Researcher: A site built largely from strands and loops mixes greasy side chains with charged ones and exposed backbone, so a binder must cover the hydrophobic parts while satisfying the polar groups it takes away from water. Here that site belongs to a Brix domain-containing protein from Pleistophoridae.

The target sequence is: MSENVEDQIKFIVRYGKISKKAKILLNSIKRMFEPNTNTRFNETNKFDFKLYKKLAEMYRIDTFIVLKESKNSIHIKMSKANEQMTIYLQVMGFDAYSVNGNYKSDALLTFSGFDKDDAFKKLFGRQHFENVDSVERVINFTRDGECIYVRHYKILRNEGRCVKIGLKELGPKIKMKCVKTDESSLGERW

The starting minibinder, 64 residues long, is: MKKYHISYFLLVQDDDGYINVEAIEEIYEYIDDEDVKDDGLYLELTEKDGKKAYTIVLYTEIEE

Here is the predicted structure of the unmutated complex.
């Protein structure tokens, strides 16, 4: 019999104070990863790495995504909770997000332009769905050189007709630049 | 004209319920906005052993 197949929880938080614009981005990222995220966790202005690691152990959190804003740039750190690997990304641009999140099922993750050994792709595990027909959303990551583009779609299905199904873009649209990858744990340096 | 990355994915579910997403073709193409379809294409394919498979086509604009 298969192991307990639980959704992989992503802990998505800010590091310190961020602007209203950056907060919109942070919330759109949380929405994109619903229901497997901490959308209702109220953060303080101080980043408490010890608290977050303890929460990760208690709630079986798989991945940290930390957003920081300094001067004129927004940066994102991503790491798996149990690994000494952190990926640093700079947000180059993004478009508005949908406020109507509250999704009930995980989005299918797709990766374009990634090598099999790509560190960014390795942040994400295999996904379980009841069947392929139960997939209702798609998140696409497209790598082009050092840049990673993020897109998010709702699947529009024909109701028993020919096999033609569409996609409706939900947002956000994000362009990120992968700045570096190192063997640090979350919260050590920025 | 704008530059797009076009991905063709095959989605196949294994016996344990995990979905494998395989990029079967990826190309770069310059396309006029009017020629880009509003939605991707998601087609149902039936495998020999009874498992359903789907193809997804995604267009991502690449900024130059």
């Amino acid at each position: 019999m298969s192991e307990n197949v639980e959704d992989q929880i992503k802990f998505i938080v800010r590091y310190g104070k961020i602007s209203k614009k950056a907060k919109i981005l942070l919330n759109s990222i949380k929405r994109m990863f619903e229901p497997n995220t901490n959308t209702r966790f109220n953060e303080t202005n101080k980043f408490d790495f010890k608290l977050y690691k303890k929460l990760a152990e208690m709630y079986r959190i798989d991945t940290f995504i930390v957003l920081k804003e300094s001067k004129n740039s927004i940066h994102i750190k991503m790491s798996k909770a149990n690994e000494q690997m952190t990926i640093y990304l700079q947000v180059m641009g993004f478009d508005a997000y949908s406020v109507n999140g509250n999704y009930k099922s995980d989005a299918l993750l797709t990766f374009s332009g990634f090598d099999k050994d790509d560190a960014f792709k390795k942040l994400f595990g295999r996904q379980h769905f009841e069947n392929v027909d139960s997939v209702e959303r798609v998140i696409n990551f497209t790598r082009d050189g050092e840049c990673i583009y993020v897109r998010h779609y709702k699947i529009l299905r024909n109701e028993g007709r020919c096999v033609k199904i569409g996609l409706k873009e939900l947002g956000p649209k994000i362009k990120m630049k992968c700045v570096k990858t190192d063997e640090s744990s979350l919260g050590e340096r920025w | 004209m704008k530059k797009y990355h076009i991905s063709y994915f095959l989605l196949v579910q294994d016996d344990d319920g995990y979905i494998n997403v395989e990029a079967i073709e990826e190309i770069y193409e310059y396309i006029d906005d009017e020629d880009v379809k509003d939605d991707g294409l998601y087609l149902e394919l039936t495998e020999k052993d009874g498992k359903k498979a789907y193809t997804i086509v995604l267009y991502t604009e690449i900024e130059e």

Modeller: Every structure here is a computed model of the complex, and every binding outcome is a prediction rather than a measurement. Each mutant is made from the current lead and compared with it, beginning with the starting design.

Researcher: If Y8V+Y28D goes into the binder, is the complex more or less stable?

Modeller: About equally stable, by prediction, so neither substitution is kept. Binder position 8, on the first strand, has no steady target contact as tyrosine or valine. On the second strand, binder Tyr28 rests against target Asp144 and hydrogen-bonds to it, whereas Asp28 puts a like charge nearby. Binder Thr60 also gains a hydrogen bond to target Asn140 and loses contact with Tyr149. The contacts don't explain why the apparent repulsion is tolerated.

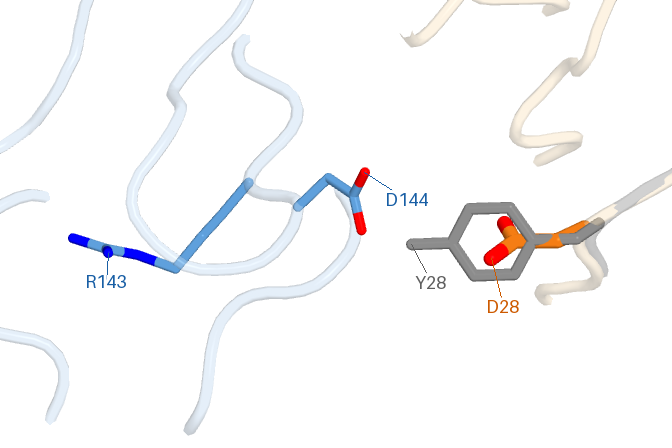
Y28D beside target Arg143 and Asp144, with the old side chain gray, the new one orange and target residues blue. Throughout, dashed lines are the polar contacts of just the one model drawn; only those that persist from model to model count as bonds in the text.

Researcher: Hypothetically, would H5F make binding worse or better?

Modeller: Neither, in the prediction, and His5 stays. This first-strand histidine lies against target Thr142. Phenylalanine keeps that contact and also reaches target Ser112 and Gly113. Covering such small, fairly polar groups may offer a hydrophobic ring little reward.

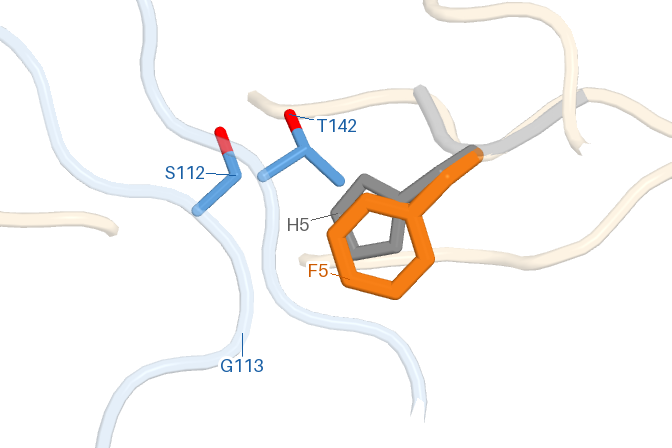
H5F with target Ser112, Gly113 and Thr142.

Researcher: Characterise the effect of Q13L+E63D on binding.

Modeller: Favorable: predicted binding improves, and this mutant becomes the current lead. On the binder's first strand, Leu13 keeps glutamine's contacts with target Asn131 and Val132 but gives up its hydrogen bond to the Phe129 backbone. In the binder's terminal loop, Asp63 retains the backbone hydrogen bond to target Tyr149 and the salt bridge with Lys175, and now also nestles against that lysine.

Elsewhere, binder Val21 gains contact with target Leu109 and Phe111, including a backbone hydrogen bond to the latter. Binder Ile19 loses its links to target Gln127 and Phe129, and binder Phe9 leaves target Ser112. Since the substitutions come together, neither can take the credit.

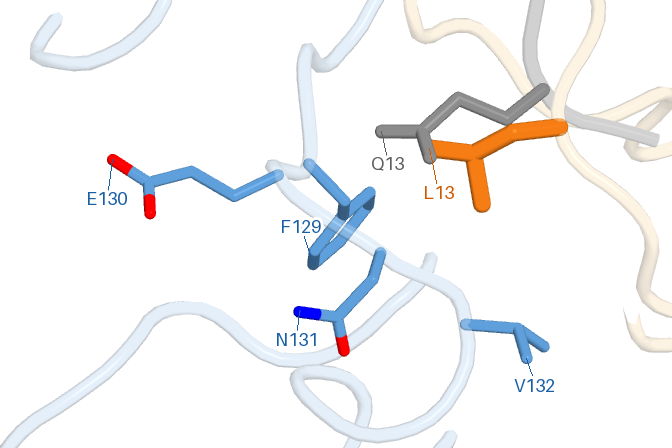
Q13L with target Phe129, Glu130, Asn131 and Val132.

Researcher: What's the binding verdict on L41N?

Modeller: Favorable: stronger binding is predicted, so Asn41 joins Leu13 and Asp63 in the current lead. Leu41, in a binder loop, has no steady target contact. Asparagine settles against target Tyr153 and Leu167, and its backbone hydrogen-bonds to that of Leu167. Because that bond uses main-chain atoms, asparagine may help by favoring a loop shape that presents them to the target.

Farther away, binder Phe9, Leu11 and Ile19 gain contact with target Ser112, Val132 and Phe129, respectively. Binder Leu13 and Tyr18 lose contact with target Val132 and Gln127, and binder Gly17 loses its backbone bond to Phe129.

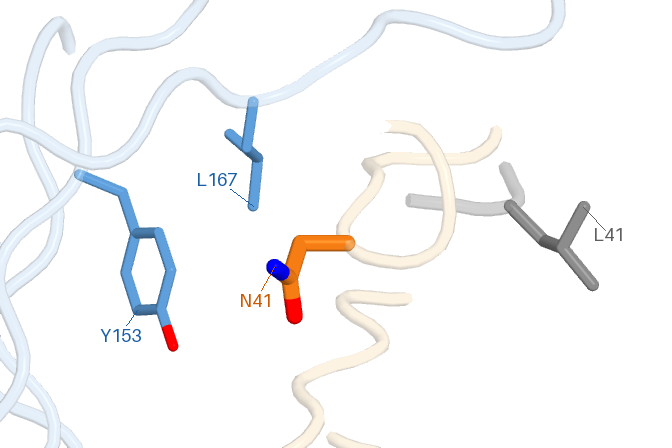
L41N with target Tyr153 and Leu167, the old binder superimposed on the new pose.

Researcher: Weaker or stronger: the binder with I19T+Y54R?

Modeller: Neither, as modelled, and the pair is dropped. On the binder's second strand, Ile19 touches target Phe129. Thr19 also reaches Leu108 and Gln127 and makes hydrogen bonds with Arg126 and Gln127. On the fourth strand, binder Tyr54 lies against target Val132 and Ile165 and hydrogen-bonds to Asp133 and Arg157. Arg54 keeps Val132 and forms a salt bridge with Asp133, but loses the others. Gains at one position may offset losses at the other.

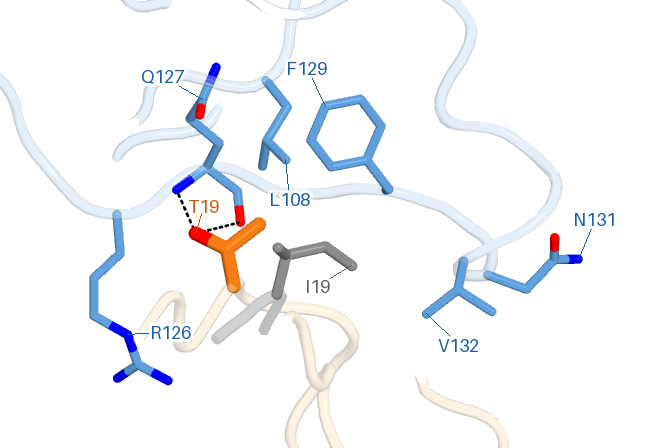
I19T with target Leu108, Arg126, Gln127 and Phe129.

Researcher: Would one anticipate F9K+E61L to bind less well than the current lead?

Modeller: No, comparable binding is expected, so the lead stands. Binder Phe9, on the first strand, covers target Thr110, Phe111 and Ser112. Lysine still touches Thr110 and Ser112 and hydrogen-bonds to the Phe111 backbone, a plausible fit for a long chain with a polar tip. Binder position 61, on the fourth strand, only grazes target Tyr149 and Arg151 with either residue. The salt bridge from binder Asp14 to target Arg126 is lost.

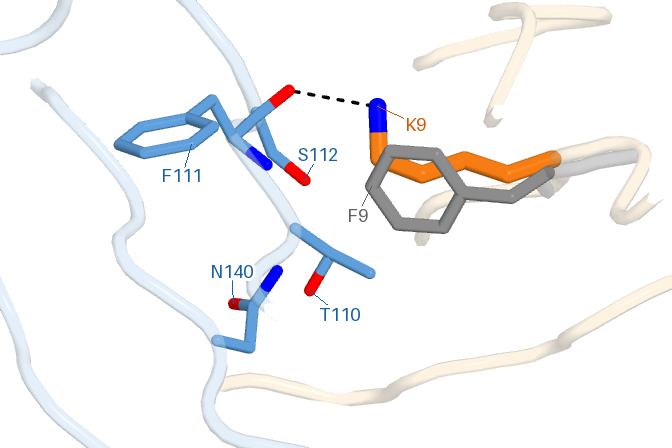
F9K with target Thr110, Phe111, Ser112 and Asn140.

Researcher: With Y28K+Y42L in the binder, is the complex more or less stable?

Modeller: Its computed stability is about the same, and neither is carried forward. Binder Lys28 replaces tyrosine's contact and hydrogen bond with target Asp144 by a salt bridge, perhaps an even trade given the cost of taking water from charges. On the third strand, binder Tyr42 leans on target Lys164, whereas leucine only brushes that region, and binder Glu44 picks up contact with the lysine.

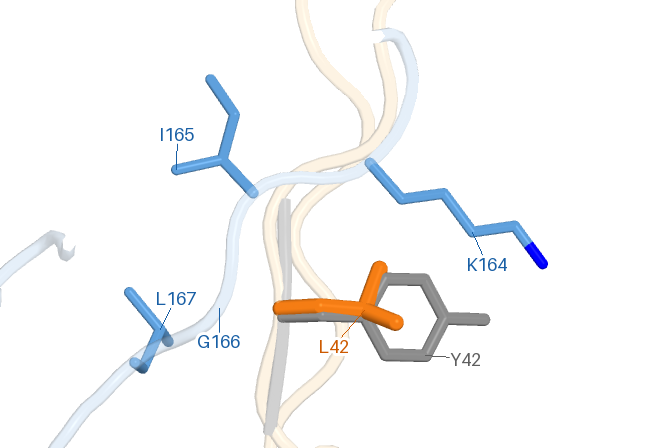
Y42L with target Lys164, Ile165, Gly166 and Leu167.

Researcher: Would Y8I make this binder worse or better?

Modeller: Neither is predicted, so Tyr8 stays. Isoleucine suits a strand, but like tyrosine it finds no lasting target partner here. Contacts shift elsewhere, with binder Gly17 regaining its backbone bond to target Phe129 and binder Thr60 no longer resting against target Thr142, to no evident net effect.

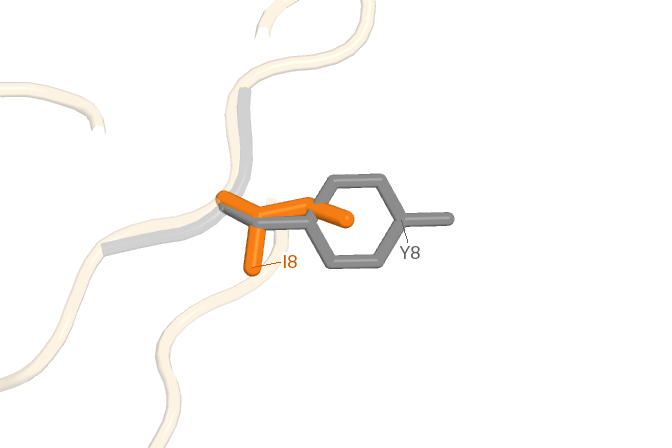
Y8I, with no target residue near enough to draw.

Researcher: How would you characterise the effect of L13V?

Modeller: Neutral: predicted binding is essentially unaltered, and Leu13 remains. In the current lead it only skims the target stretch from Phe129 to Val132. Valine sits against Asn131 and Val132, and binder Gly17 recovers its backbone bond to Phe129, but binder Asp14 loses its salt bridge with target Arg126. These shifts may balance.

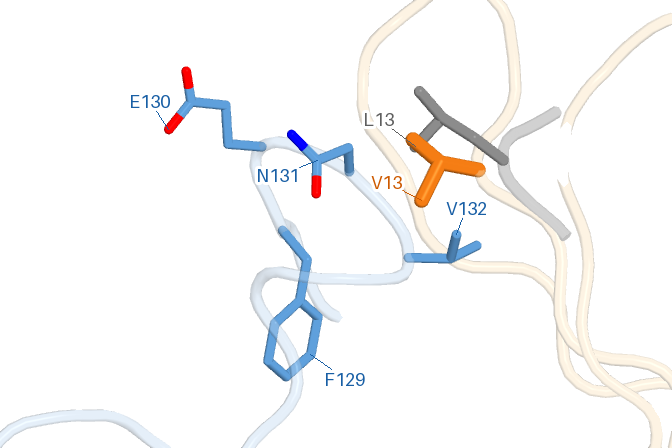
L13V with target Phe129, Glu130, Asn131 and Val132.

Researcher: What's the verdict on Y28I?

Modeller: Indifferent: no real change is predicted, and the lead keeps Tyr28. Isoleucine gives up both the contact and the hydrogen bond with target Asp144, while binder His5 gains contact with target Ser112. This suggests that the tyrosine's link to Asp144 is dispensable.

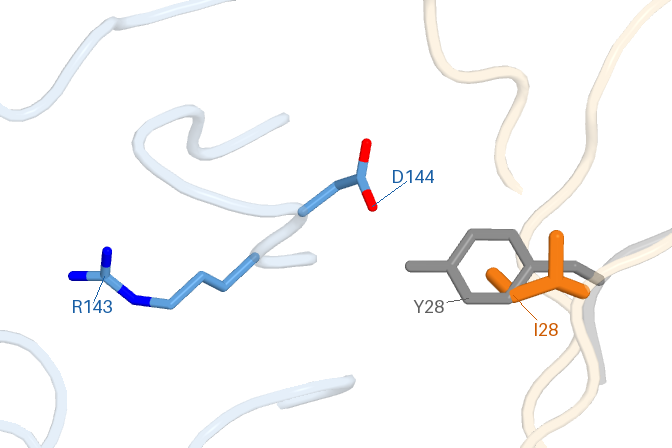
Y28I with target Arg143 and Asp144.

Researcher: Weaker or stronger: the binder with Y28R+E44A?

Modeller: Weaker, by prediction, so the pair is rejected. Despite its complementary charge, binder Arg28 loses tyrosine's hold on target Asp144 and finds no steady replacement. Binder position 44, on the third strand, is only marginally in contact with target Val163 and Lys164 before and after. Binder Glu25 takes over from Glu26 at target Ser112 and Gly113, and binder Phe9 loses Ser112.

That could reflect an unfavorable shift of the second strand. Losing Asp144 is unlikely to be the whole reason, since Y28I loses it too, and neither substitution can be blamed alone.

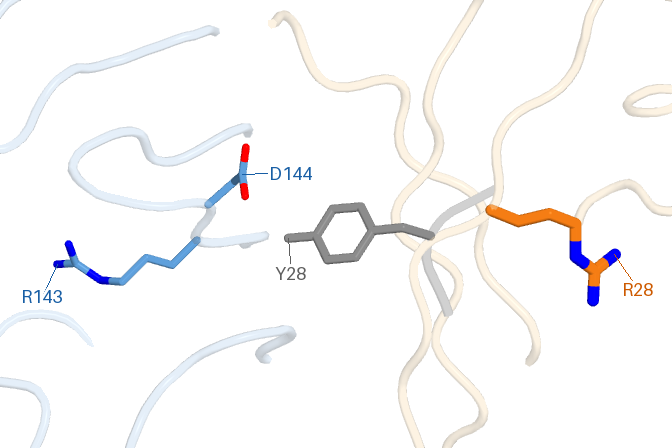
Y28R with target Arg143 and Asp144.

Researcher: Would one anticipate L43M+E61R to bind less well than the current lead?

Modeller: No, similar binding is expected, and the lead is unchanged. Binder Leu43, on the third strand, touches target Ile155 and Leu167 and pairs its backbone with Ile165. Methionine preserves the pairing and the Ile155 contact, trading Leu167 for Ile165, so either hydrophobic side chain seems to suit this patch. Binder Asn41 stops resting against Leu167, while binder Arg61, like glutamate, hardly reaches target Tyr149 and Arg151.

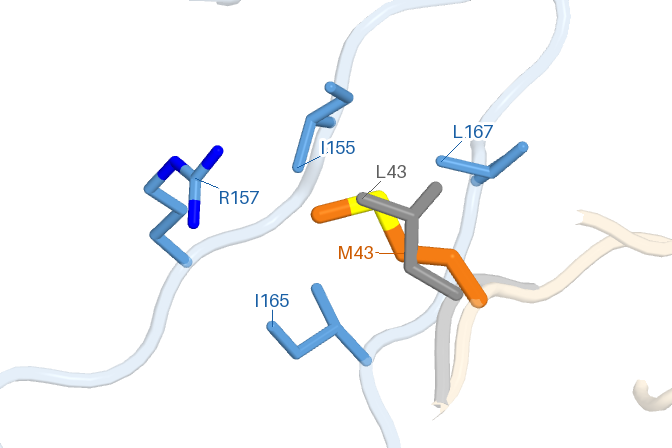
L43M with target Ile155, Arg157, Ile165 and Leu167.

Researcher: If D63E goes in, is the complex more or less stable?

Modeller: About equally stable in the model, so Asp63 stays. Either acid in this binder loop touches target Lys175, forms a salt bridge with it and keeps the backbone bond to target Tyr149. Side-chain length appears to matter little in this background.

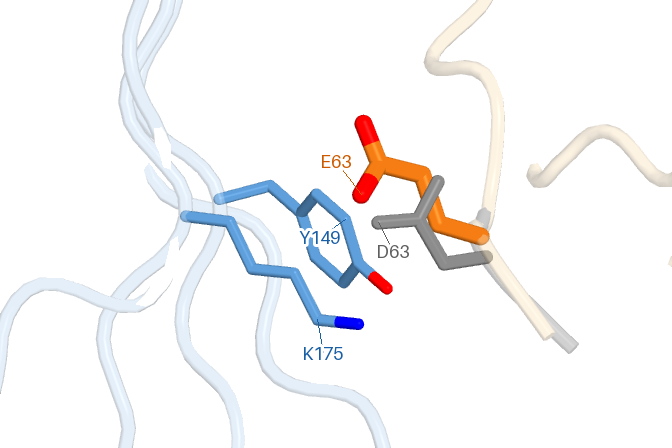
D63E with target Tyr149 and Lys175.

Researcher: Hypothetically, is binding worse or better with F9S?

Modeller: Neither, according to the prediction, and Phe9 is retained. Serine has none of the ring's steady contacts with target Thr110, Phe111 and Ser112, and binder Tyr54 loses its hydrogen bond to target Arg157. No new contact explains this tolerance, so the ring may contribute less than its size suggests.

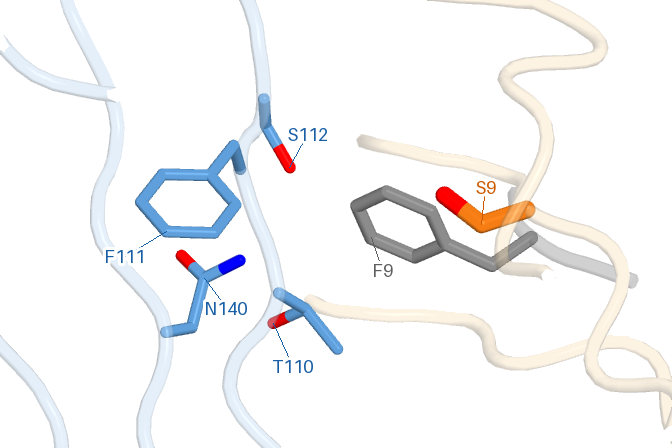
F9S with target Thr110, Phe111, Ser112 and Asn140.

Researcher: Characterise the effect of L13Q+E44L.

Modeller: Neutral: computed binding is about the same, and neither is adopted. Where binder Leu13 only skims the target, glutamine touches Asn131 and hydrogen-bonds to the backbone of Phe129 and Glu130. Binder Leu44 lies against target Val163 and Lys164, which glutamate scarcely reaches. The added contacts bring no evident gain, though one substitution could be masking the other.

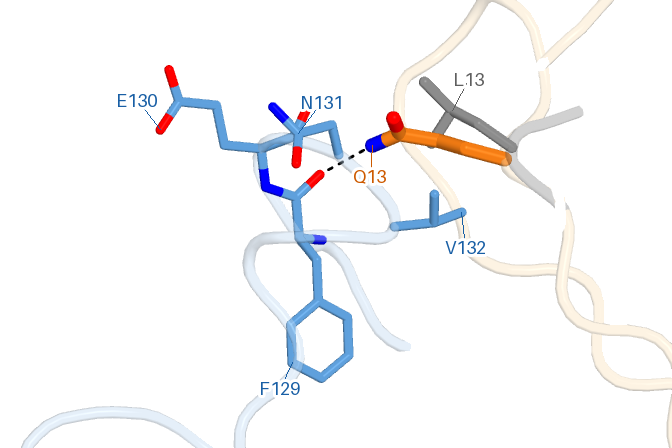
L13Q with target Phe129, Glu130, Asn131 and Val132.

Researcher: Which design is best overall?

Modeller: The one carrying Q13L+L41N+E63D. It is predicted to bind far better than the start, and its interface is modelled with confidence.

Its sequence is: MKKYHISYFLLVLDDDGYINVEAIEEIYEYIDDEDVKDDGNYLELTEKDGKKAYTIVLYTEIDE

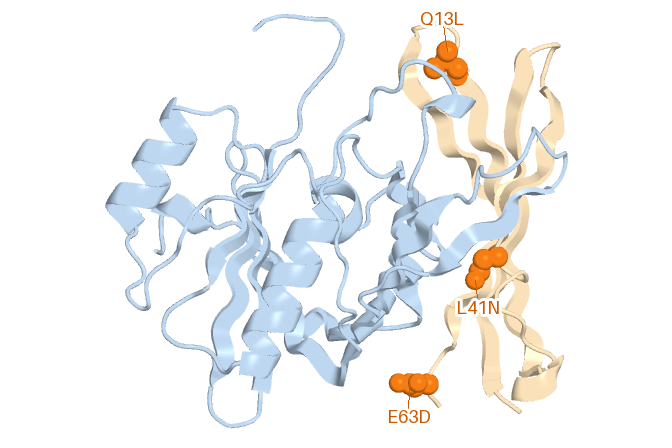
The whole final complex, with the target pale blue, the binder pale orange and side chains that differ from the start as orange spheres.

Researcher: What does this target want from a binder?

Modeller: The predictions favor backbone pairing along the target strand from Val163 to Leu167. Binder Asn41, Leu43 and Leu45 pair with Leu167, Ile165 and Val163, respectively, whereas the starting design pairs Tyr42 with Ile165. Asparagine at 41 is the only substitution that improves predicted binding on its own, and leucine or methionine at 43 covers the neighboring hydrophobic patch. Leu13 and Asp63 are favored as a pair, but later mutants show no clear need for either exact residue, and both acids suit target Lys175.

The best model also places hydrophobic binder residues Leu11, Ile19 and Val21 over target Leu108, Phe129 and Val132. Binder Lys52 and Tyr54 offer a positive charge and a hydroxyl to target Asp133, while binder Leu58, Thr60 and Ile62 cover the region around target Tyr153, Thr142 and Tyr149. None of these is varied alone, so their importance is inferred from contacts.

Binder positions 5, 8, 9 and 61 tolerate the substitutions tried without predicted benefit. The predictions argue against combining Arg28 with Ala44 and against returning to leucine at 41. They also give little reason to add a side-chain contact or opposite charge simply because a target partner lies nearby.